Design review of an antibody Fv against a GIY-YIG nuclease family protein

Target sequence: MGYVYLILEGNIHGEELYKIGITKNDPQLRVKQLQTGNPNQVSLLHAYESKNYKKVEQWMHRKHAQSKTLAKNEWFNLTDEQVFSFIEDCKEADKTISFLLETNPFFN

Starting Fv, numbered sequentially along each chain: VH: QVQLVQSGAEVKKPGSSVKVSCKASGYNFTRYYIHWVRQAPGQGLEWMGVIKPSTGGTDYNQRFKGRVTITADESTSTAYMELSSLRSEDTAVYYCARGAPVTKVLYYWGQGTLVTVSS VL: DIVMTQTPLSLSVTPGQPASISCRSSRSLLFLTAFDLLHWYLQKPGQSPQLLIYKASNRSIGVPDRFSGSGSGTDFTLKISRVEAEDVGVYYCSQSLEYPLTFGQGTKLEIK

Predicted structure:
């Protein structure tokens, strides 16, 4: 069991970047780690718990691949719609992943 | 440098329409939203609406009852606000502002456009 | 609509003295349990509004550290530790939690 989380970093120029990551621990501990040495405010927006959290994260990274920044791995320029739908998108991915793991011998 | 440059001042008669432009530069025009805020003489700030330039999606303050139309042209990086059926109460400075997509913070403002409605 | 109420509406301050402006919203401005979507703008005489403080307590670019924002939920405060002549203007609080965006009535700051 672990979490897929969504973290916001906002800067003084109005740029909003979103990190999609994973942790086995409390996601708020991950926020504290990311905040260290970072002058920009870092905030946890969403956390989704799943036994398939690694695959769910990979799915979410592929879903948002065109929004990925080149300078920071795992950071994205998400729209407000994508931020608000994050948990539902994780649930949909998780259902699909669970189905494929049970029914497709080539899915891994 | 992020910059929002608005069209010049206008004098209008009651019942007519005005269309104010806001040309954006110094950033990716489709990544951020353009809001319109007005200020009548000696008064506070009143939000009129917003456009998402990437989709053309808009949201309007219901106080204007469909008199406001906001559009954007990606090819020129320009947003427009049209206010119809003008009244003397519409005399104001009209601002465009760039808003962050999720937090909607208005980080950058245009210089303002004075619209005077008088007979 | 979320109603934003500022007090005082006018403030006359001797240079070097502190100033404090209160802003109350009709509903909590907390966004996704993460932060408050309350912002402060300053409109200097003859100028466009400029962002001063965003998300309750973050100073915008070029804003000196004598400006600070605090508060949460429905109650927020802007403080100036030592007022200078360049601080004159009208201060607006604003919420961006939902459309329509709304502003407080404004607080006019003047120098005695």
């Amino acid at each position: 069991m672990g979490y897929v989380y969504l973290i916001l970093e906002g800067n003084i120029h109005g740029e909003e970047l979103y990190k999609i990551g994973i942790t086995k621990n409390d996601p708020q501990l991950r926020v504290k780690q990311l905040q260290t040495g970072n002058p920009n405010q870092v905030s946890l927006l969403h956390a989704y718990e799943s036994k398939n959290y690694k695959k769910v994260e990979q799915w979410m990274h592929r879903k948002h691949a065109q929004s990925k920044t080149l300078a920071k791995n795992e950071w994205f320029n998400l729209t407000d719609e994508q931020v608000f739908s994050f948990i539902e998108d994780c649930k949909e991915a998780d259902k699909t992943i669970s189905f494929l793991l049970e029914t497709n011998p080539f899915f891994n | 440098q992020v910059q929002l440059v608005q069209s010049g001042a206008e004098v209008k008669k009651p019942g007519s329409s005005v269309k104010v432009s806001c040309k954006a530069s110094g950033y990716n025009f489709t990544r951020y939203y353009i809001h319109w805020v007005r200020q009548a003489p000696g008064q506070g700030l009143e939000w009129m609406g917003v456009i998402k330039p990437s989709t053309g999606g808009t949201d309007y303050n219901q106080r204007f009852k469909g008199r406001v139309t906001i559009t954007a042209d990606e090819s020129t990086s320009t947003a427009y606000m049209e206010l119809s059926s003008l009244r003397s109460e519409d005399t104001a400075v009209y601002y465009c502002a760039r808003g962050a997509p999720v937090t909607k913070v208005l980080y950058y403002w245009g210089q303002g456009t004075l619209v005077t409605v008088s007979s | 609509d979320i109603v934003m109420t500022q007090t005082p509406l006018s403030l006359s301050v001797t240079p070097g003295q502190p100033a404090s402006i209160s802003c109350r919203s009709s509903r909590s401005l907390l966004f996704l349990t993460a932060f408050d979507l309350l912002h402060w703008y300053l409109q200097k005489p003859g100028q466009s509004p400029q962002l001063l403080i965003y998300k309750a307590s973050n100073r915008s670019i070029g804003v000196p550290d004598r400006f600070s924002g605090s508060g949460s939920g429905t109650d927020f405060t802007l403080k100036i530790s030592r007022v200078e002549a360049e601080d004159v203007g009208v201060y607006y609080c604003s919420q961006s939690l939902e459309y329509p965006l709304t502003f407080g009535q404004g607080t006019k700051l003047e120098i005695k």

All structures and binding effects described here were inferred by computation, and none was observed experimentally.

1. The first candidate carried heavy-chain p.Thr103Gly in CDR-H3. Thr103 had packed against target Glu16 and hydrogen-bonded to it through both backbone and side chain. The variant was predicted to bind less avidly than the parent, the starting Fv, and was dropped. Glycine kept only the backbone bond, and light-chain Lys55 lost its hydrogen bond to target Gln41. The threonine hydroxyl probably mattered as a well-placed partner for the glutamate.

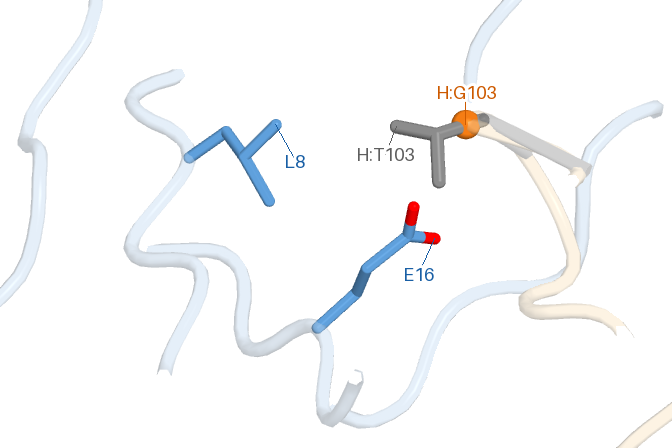
Heavy-chain p.Thr103Gly beside target Leu8 and Glu16, with the old side chain in gray, the new one in orange and target residues in blue. Throughout, dashed lines are the polar contacts of just the one model drawn; only those that persist from model to model count as bonds in the text.

2. Heavy-chain p.Tyr32Asn changed a CDR-H1 residue that had only grazed target Gly14 and Glu15. Predicted affinity was similar to the parent's, and the parent stayed. Asn32 hydrogen-bonded to the Gly14 backbone, heavy-chain Ala100 settled against Gly14, and light-chain Leu32 reached target Leu45, while heavy-chain Thr103 stopped packing on Glu16. The new bond may have done little more than replace one with water.

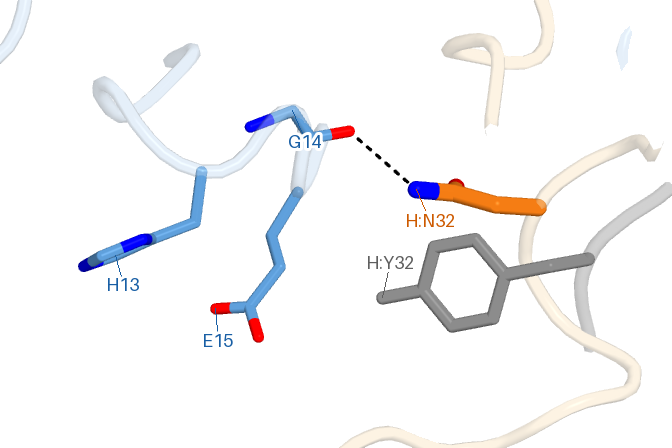
Heavy-chain p.Tyr32Asn with target His13, Gly14 and Glu15.

3. Light-chain p.Leu32Ala shortened a CDR-L1 side chain that had rested on target His46. In silico, affinity was on par with the parent's, and the mutation was not kept. Ala32 and light-chain Phe31 now packed on target Leu45, and heavy-chain Tyr32 on target Glu15. Nonpolar contact appeared to have shifted along the target strand at little cost.

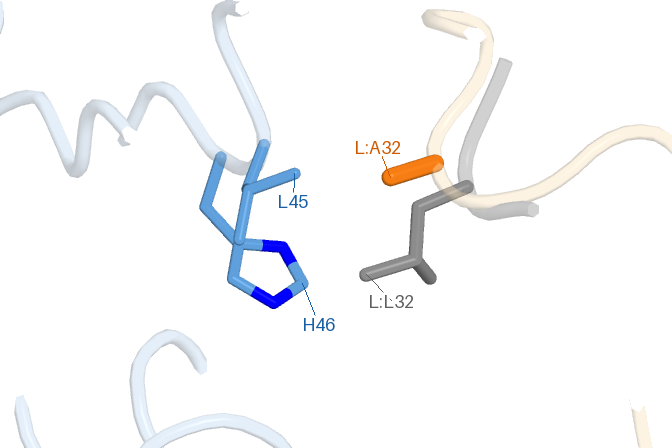
Light-chain p.Leu32Ala with target Leu45 and His46.

4. The next candidate was heavy-chain p.Lys52Tyr + p.Ala100Tyr. Lys52, in CDR-H2, had formed salt bridges with target Asp80 and Glu81, and Ala100, in CDR-H3, had packed on target Glu16. The modelled bond with the target was far weaker than in the parent, and the pair was discarded. Tyr52 merely brushed target Thr79. Tyr100 packed on target Ile12 and Glu16 and bonded to the Ile12 backbone, but heavy-chain Arg98 lost its bond to the target His13 backbone and heavy-chain Tyr33 its packing on Asp80. Removing a positive charge from an acidic patch and crowding CDR-H3 were both plausible causes.

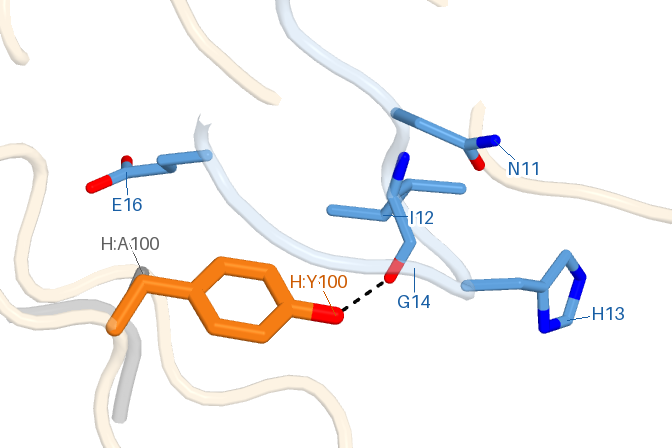
Heavy-chain p.Ala100Tyr with target Asn11, Ile12, His13, Gly14 and Glu16.

5. Light-chain p.Tyr54His altered a framework residue in faint contact with target Gly10, Asn11 and Ile12. This variant was expected to bind about as well as the parent and was set aside. His54 had no lasting target contact. Heavy-chain Tyr108 gained a bond to the target His13 backbone and light-chain Asn58 packed on target Gln41, while heavy-chain Tyr107 came away from Ile12 and His13. These shifts presumably offset one another.

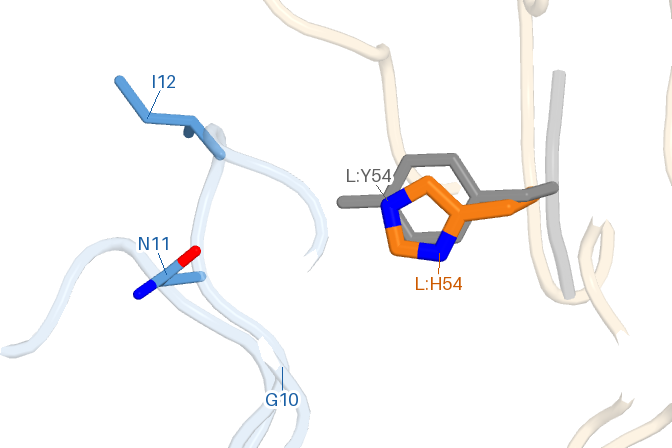
Light-chain p.Tyr54His with target Gly10, Asn11 and Ile12.

6. Heavy-chain p.Tyr107Phe + light-chain p.Leu32Phe changed a CDR-H3 ring lying on target Ile12, His13 and Gly14, along with the leucine on target His46. Computed affinity was similar to the parent's, so neither went forward. Phe107 kept the same packing, suggesting that the tyrosine hydroxyl had added little. Phe32 spread over target Leu45, His46 and Phe84, and light-chain Phe31 also reached Leu45, without evident benefit.

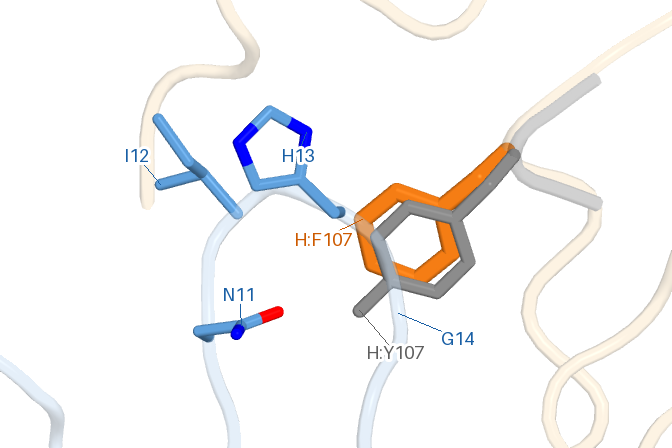
Heavy-chain p.Tyr107Phe with target Asn11, Ile12, His13 and Gly14.

7. Light-chain p.Ile61Phe enlarged a CDR-L2 residue that had packed on target Ile12. In silico, affinity matched the parent's, and the parent was retained. The ring covered target His13 as well as Ile12. Either hydrophobic side chain seemed adequate against this loop.

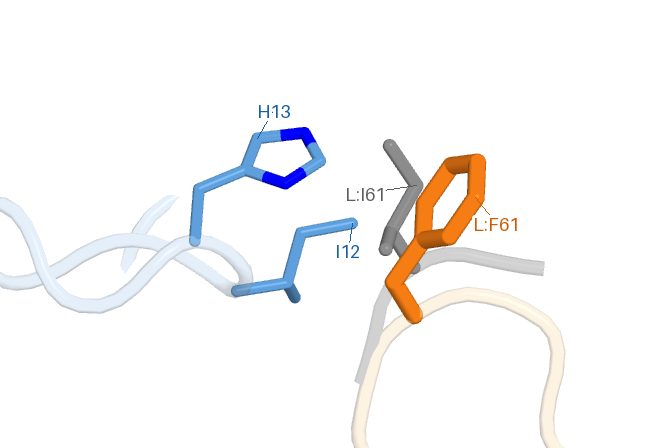
Light-chain p.Ile61Phe with target Ile12 and His13.

8. Heavy-chain p.Tyr32Phe + p.Tyr107His replaced the tyrosine that skimmed target Gly14 and Glu15 and the one that lay across target Ile12, His13 and Gly14. The bond with the target was predicted to be stronger than in the parent, and this candidate became the new parent. Phe32 packed properly on Gly14 and Glu15. His107 hydrogen-bonded to the Ile12 backbone while staying against His13 and Gly14, and heavy-chain Ala100 also closed onto Gly14. Glycine leaves the backbone accessible, which probably suited both a flat nonpolar ring and a compact ring able to hydrogen-bond. Neither mutation was tested alone, so the credit belonged to the pair.

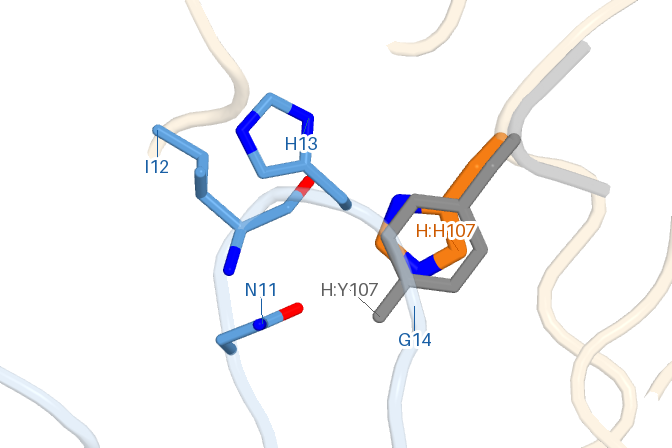
Heavy-chain p.Tyr107His with target Asn11, Ile12, His13 and Gly14.

9. Light-chain p.Leu32Phe was tried alone on the new parent, where the leucine still touched target His46. It was predicted to bind about as avidly as the parent and was not adopted. The ring again spanned target Leu45, His46 and Phe84. With alanine, leucine and phenylalanine all faring alike, this position appeared indifferent to the size of a nonpolar side chain.

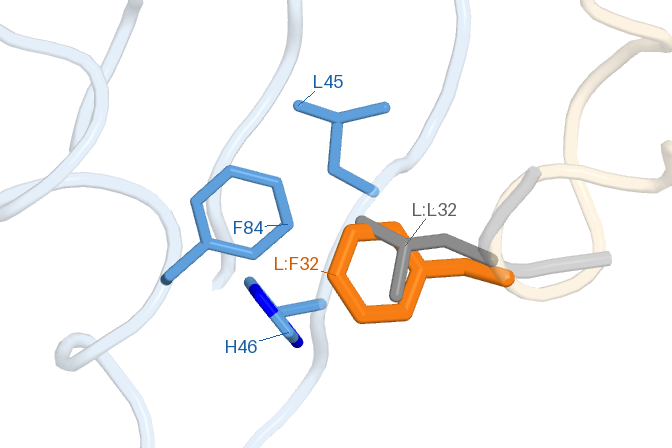
Light-chain p.Leu32Phe with target Leu45, His46 and Phe84.

10. This candidate combined heavy-chain p.Arg31Ala + p.Val102Trp. Arg31, in CDR-H1, had leaned on target Asn77. Val102, in CDR-H3, had packed among target Tyr18, Asp80 and Val83 and bonded to target Glu16 through its backbone. Predicted affinity was far lower than the parent's, and the candidate was rejected. The complex could not be modelled reliably, so no new contacts could be read. Tryptophan may have been too large for the valine's niche, although the loss of Arg31 could also have contributed.

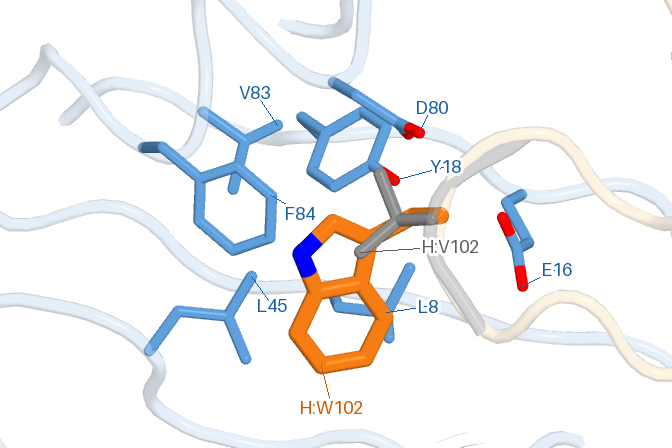
Heavy-chain p.Val102Trp with target residues including Glu16, Tyr18, Asp80 and Val83.

11. Heavy-chain p.Pro101Lys + light-chain p.Ser60Asp introduced charges in CDR-H3 and CDR-L2. Pro101 had lightly touched target Gly14, Glu16 and Asp80, and Ser60 had grazed target Ile12. In silico, affinity declined relative to the parent, which stayed. Lys101 formed no salt bridge, only brushing target Glu16, Asn77, Leu78 and Asp80, and Asp60 made no stable contact. Heavy-chain Tyr33 lost its hold on Asp80, and heavy-chain Ala100 left Gly14. Proline may have been bracing CDR-H3, but its role was not isolated.

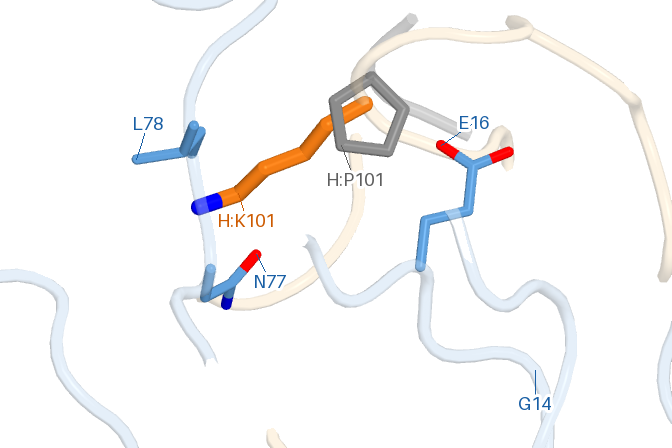
Heavy-chain p.Pro101Lys with target Gly14, Glu16, Asn77 and Leu78.

12. Heavy-chain p.Ser54Tyr changed a CDR-H2 residue with no consistent target contact. The modelled bond was about as strong as in the parent, and the mutation was left out. Tyrosine found no partner either, so the position probably lay too far from the target to matter.

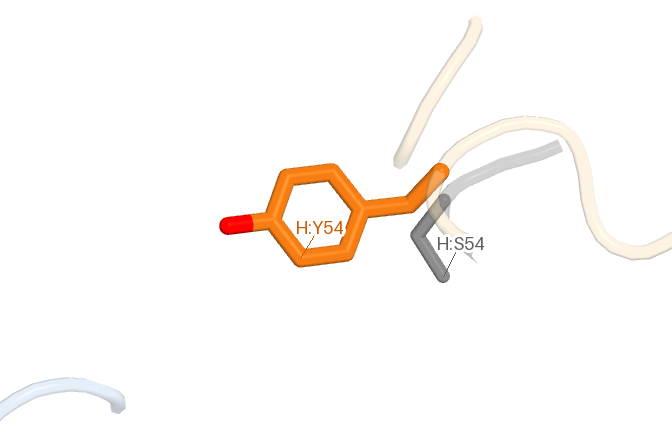
Heavy-chain p.Ser54Tyr, with no target residue near enough to be drawn.

13. In heavy-chain p.Arg98Gly + light-chain p.Ser60Ala, the CDR-H3 arginine had hydrogen-bonded to the target His13 backbone, and the serine had only just reached target Ile12. The variant was expected to bind less avidly than the parent and was dropped. Neither new residue engaged the target. Heavy-chain Tyr108 shifted its hydrogen bond from the His13 side chain to the backbone, and heavy-chain Ala100 came off target Gly14. Losing the arginine was the more obvious explanation, though both declining candidates with a change at Ser60 left its role open.

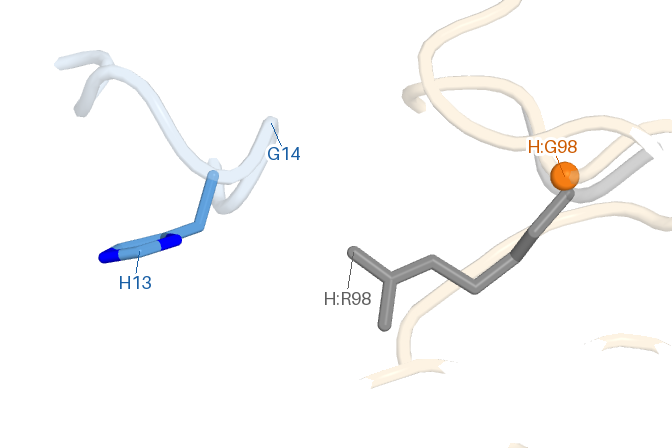
Heavy-chain p.Arg98Gly with target His13 and Gly14.

14. Heavy-chain p.Arg31Lys + p.Tyr108Arg replaced the arginine on target Asn77 and a CDR-H3 tyrosine that, in this parent, packed on and hydrogen-bonded to target His13. Computed affinity was lower than the parent's, and neither mutation was kept. Lys31 scarcely reached Asn77, and Arg108 had no persistent contact. Positive charge alone seemed a poor substitute for the flat guanidinium and phenol groups, though the individual costs were unknown.

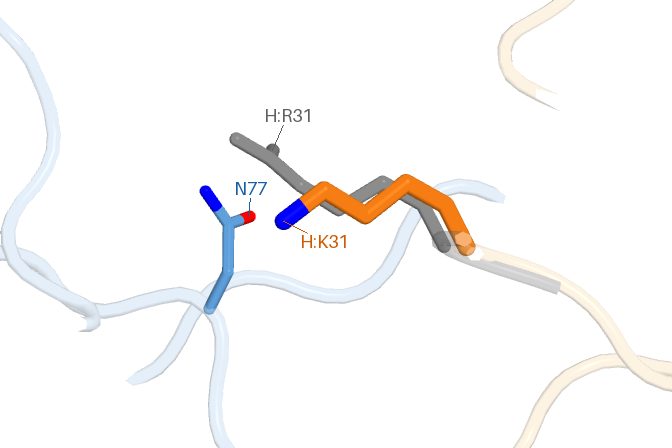
Heavy-chain p.Arg31Lys with target Asn77.

15. Heavy-chain p.Ala100Tyr + p.Val102Trp enlarged the alanine on target Gly14 and Glu16 and the valine that sat among target Tyr18, Asp80 and Val83 with its backbone bonded to Glu16. In silico, affinity fell far below the parent's, and the pair was discarded. No trustworthy binding arrangement emerged. Each mutation had already appeared in another sharply declining pair, which suggested, without proving, that this stretch of CDR-H3 had no room for large rings.

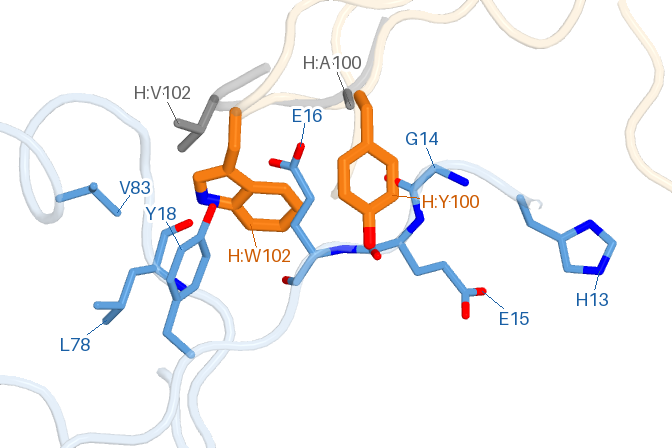
Heavy-chain p.Ala100Tyr + p.Val102Trp laid onto the parent's pose, with target residues including Gly14, Glu16, Tyr18 and Val83.

16. Heavy-chain p.Thr103His returned to the threonine that packed on target Glu16 and held it through backbone and side chain. The predicted bond with the target was far weaker than in the parent, which was retained. His103 preserved those interactions and added packing on target Leu8, while heavy-chain Ala100 lost target Gly14. The contacts did not explain so large a drop. Taken with the glycine result, it suggested that the site needed threonine's particular size and shape.

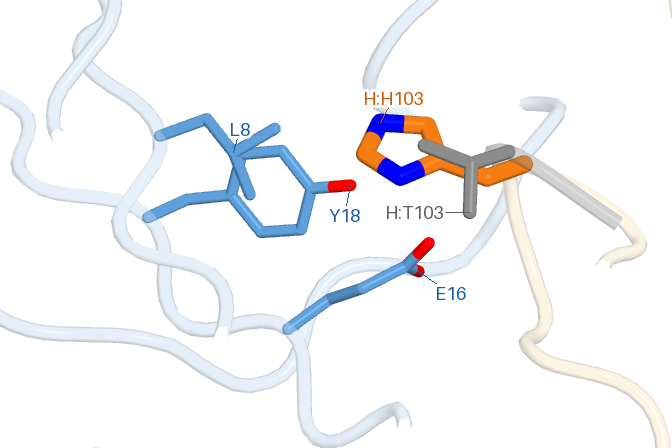
Heavy-chain p.Thr103His with target Leu8, Glu16 and Tyr18.

17. Heavy-chain p.Phe32Asp + p.Tyr33Gly removed neighboring CDR-H1 rings. Phe32 had packed on target Gly14 and Glu15, and Tyr33 had packed on and hydrogen-bonded to target Asp80. The variant was predicted to bind far less avidly than the parent and was rejected. Asp32 only skimmed Gly14, Gly33 had no steady partner, and heavy-chain Lys52 lost its salt bridge to target Glu81. New packing by heavy-chain Pro101 on target Glu16 and light-chain Leu32 on target Leu45 did not compensate. Lost ring surface and a negative charge near Glu15 were both likely liabilities.

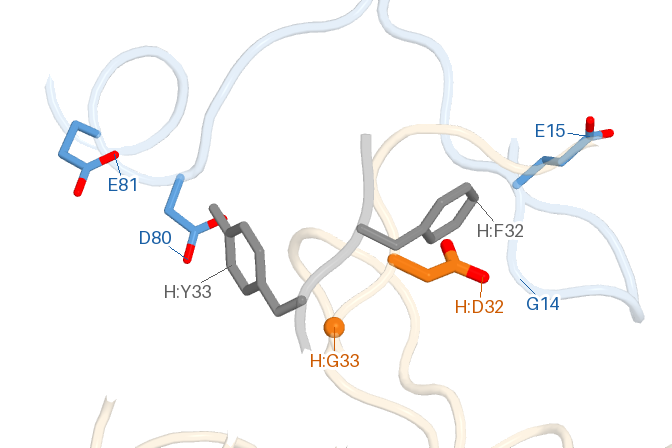
Heavy-chain p.Phe32Asp + p.Tyr33Gly with target Gly14, Glu15, Asp80 and Glu81.

18. Heavy-chain p.Tyr33Phe removed just the hydroxyl from the ring that packed on and hydrogen-bonded to target Asp80. Predicted affinity was higher than the parent's, and the mutation was carried forward. Phe33 kept the packing without the hydrogen bond, and heavy-chain Thr103 stopped packing on target Glu16 but remained bonded to it. The contacts alone did not account for the gain. Possibly the hydroxyl had cost more to strip of water than its bond repaid, with the ring doing the useful work.

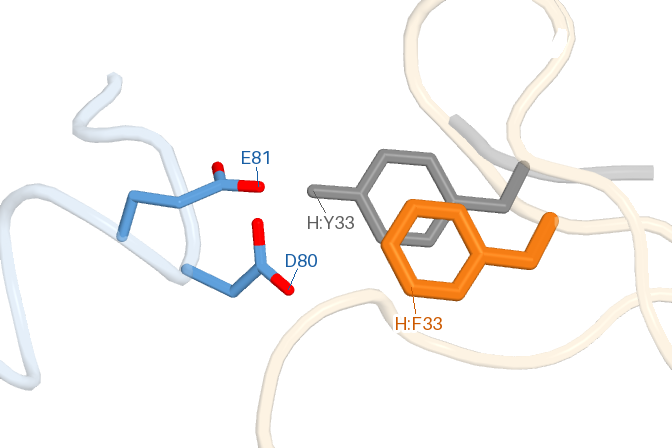
Heavy-chain p.Tyr33Phe with target Asp80 and Glu81.

The best design overall was heavy-chain p.Tyr32Phe + p.Tyr33Phe + p.Tyr107His, with the light chain unchanged. Its interface was modelled with confidence, and it was predicted to bind far better than the starting Fv.

Final Fv: VH: QVQLVQSGAEVKKPGSSVKVSCKASGYNFTRFFIHWVRQAPGQGLEWMGVIKPSTGGTDYNQRFKGRVTITADESTSTAYMELSSLRSEDTAVYYCARGAPVTKVLHYWGQGTLVTVSS VL: DIVMTQTPLSLSVTPGQPASISCRSSRSLLFLTAFDLLHWYLQKPGQSPQLLIYKASNRSIGVPDRFSGSGSGTDFTLKISRVEAEDVGVYYCSQSLEYPLTFGQGTKLEIK

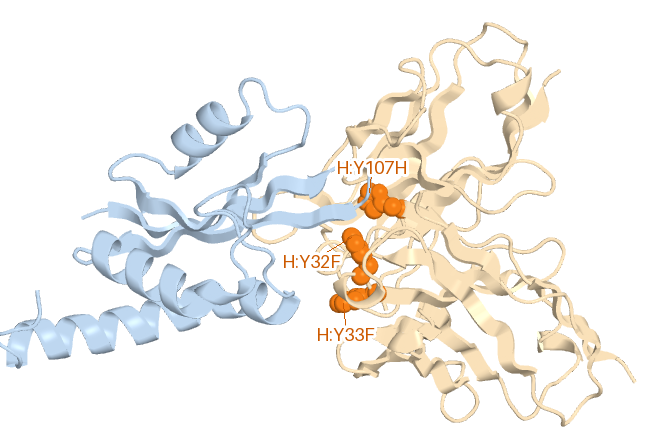
The whole final complex, with the target in pale blue, the Fv in pale orange and the side chains that differ from the start as orange spheres.

The predictions favored a binder that fitted closely around the target loop and strand from Ile12 to Glu16. Heavy-chain Arg98 and His107 bonded to the loop's backbone, Tyr108 engaged target His13, and Phe32 covered target Gly14 and Glu15. Compact CDR-H3 residues suited the adjoining surface: Ala100 against Gly14, Val102 against target Asp80 and Val83, and above all Thr103 bonded to Glu16. At the acidic target pair Asp80 and Glu81, the preferred arrangement was a positive heavy-chain Lys52 with a nonpolar ring at heavy-chain position 33, while heavy-chain Arg31 rested on target Asn77.

Light-chain Phe31 and Phe35 covered target Phe84, Leu8, Ser43 and Leu45, and light-chain Lys55 and Asn58 bonded to target Gln41, but these were never mutated and their importance remained untested. Extra bulk at light-chain positions 32 and 61 or heavy-chain position 54 brought no predicted gain. The predictions disfavored replacing heavy-chain Thr103 with glycine or histidine. On the evidence of paired mutations only, they also disfavored large rings at heavy-chain positions 100 and 102, stripping the rings from CDR-H1, and giving up heavy-chain Arg31, Lys52, Arg98, Pro101 or Tyr108.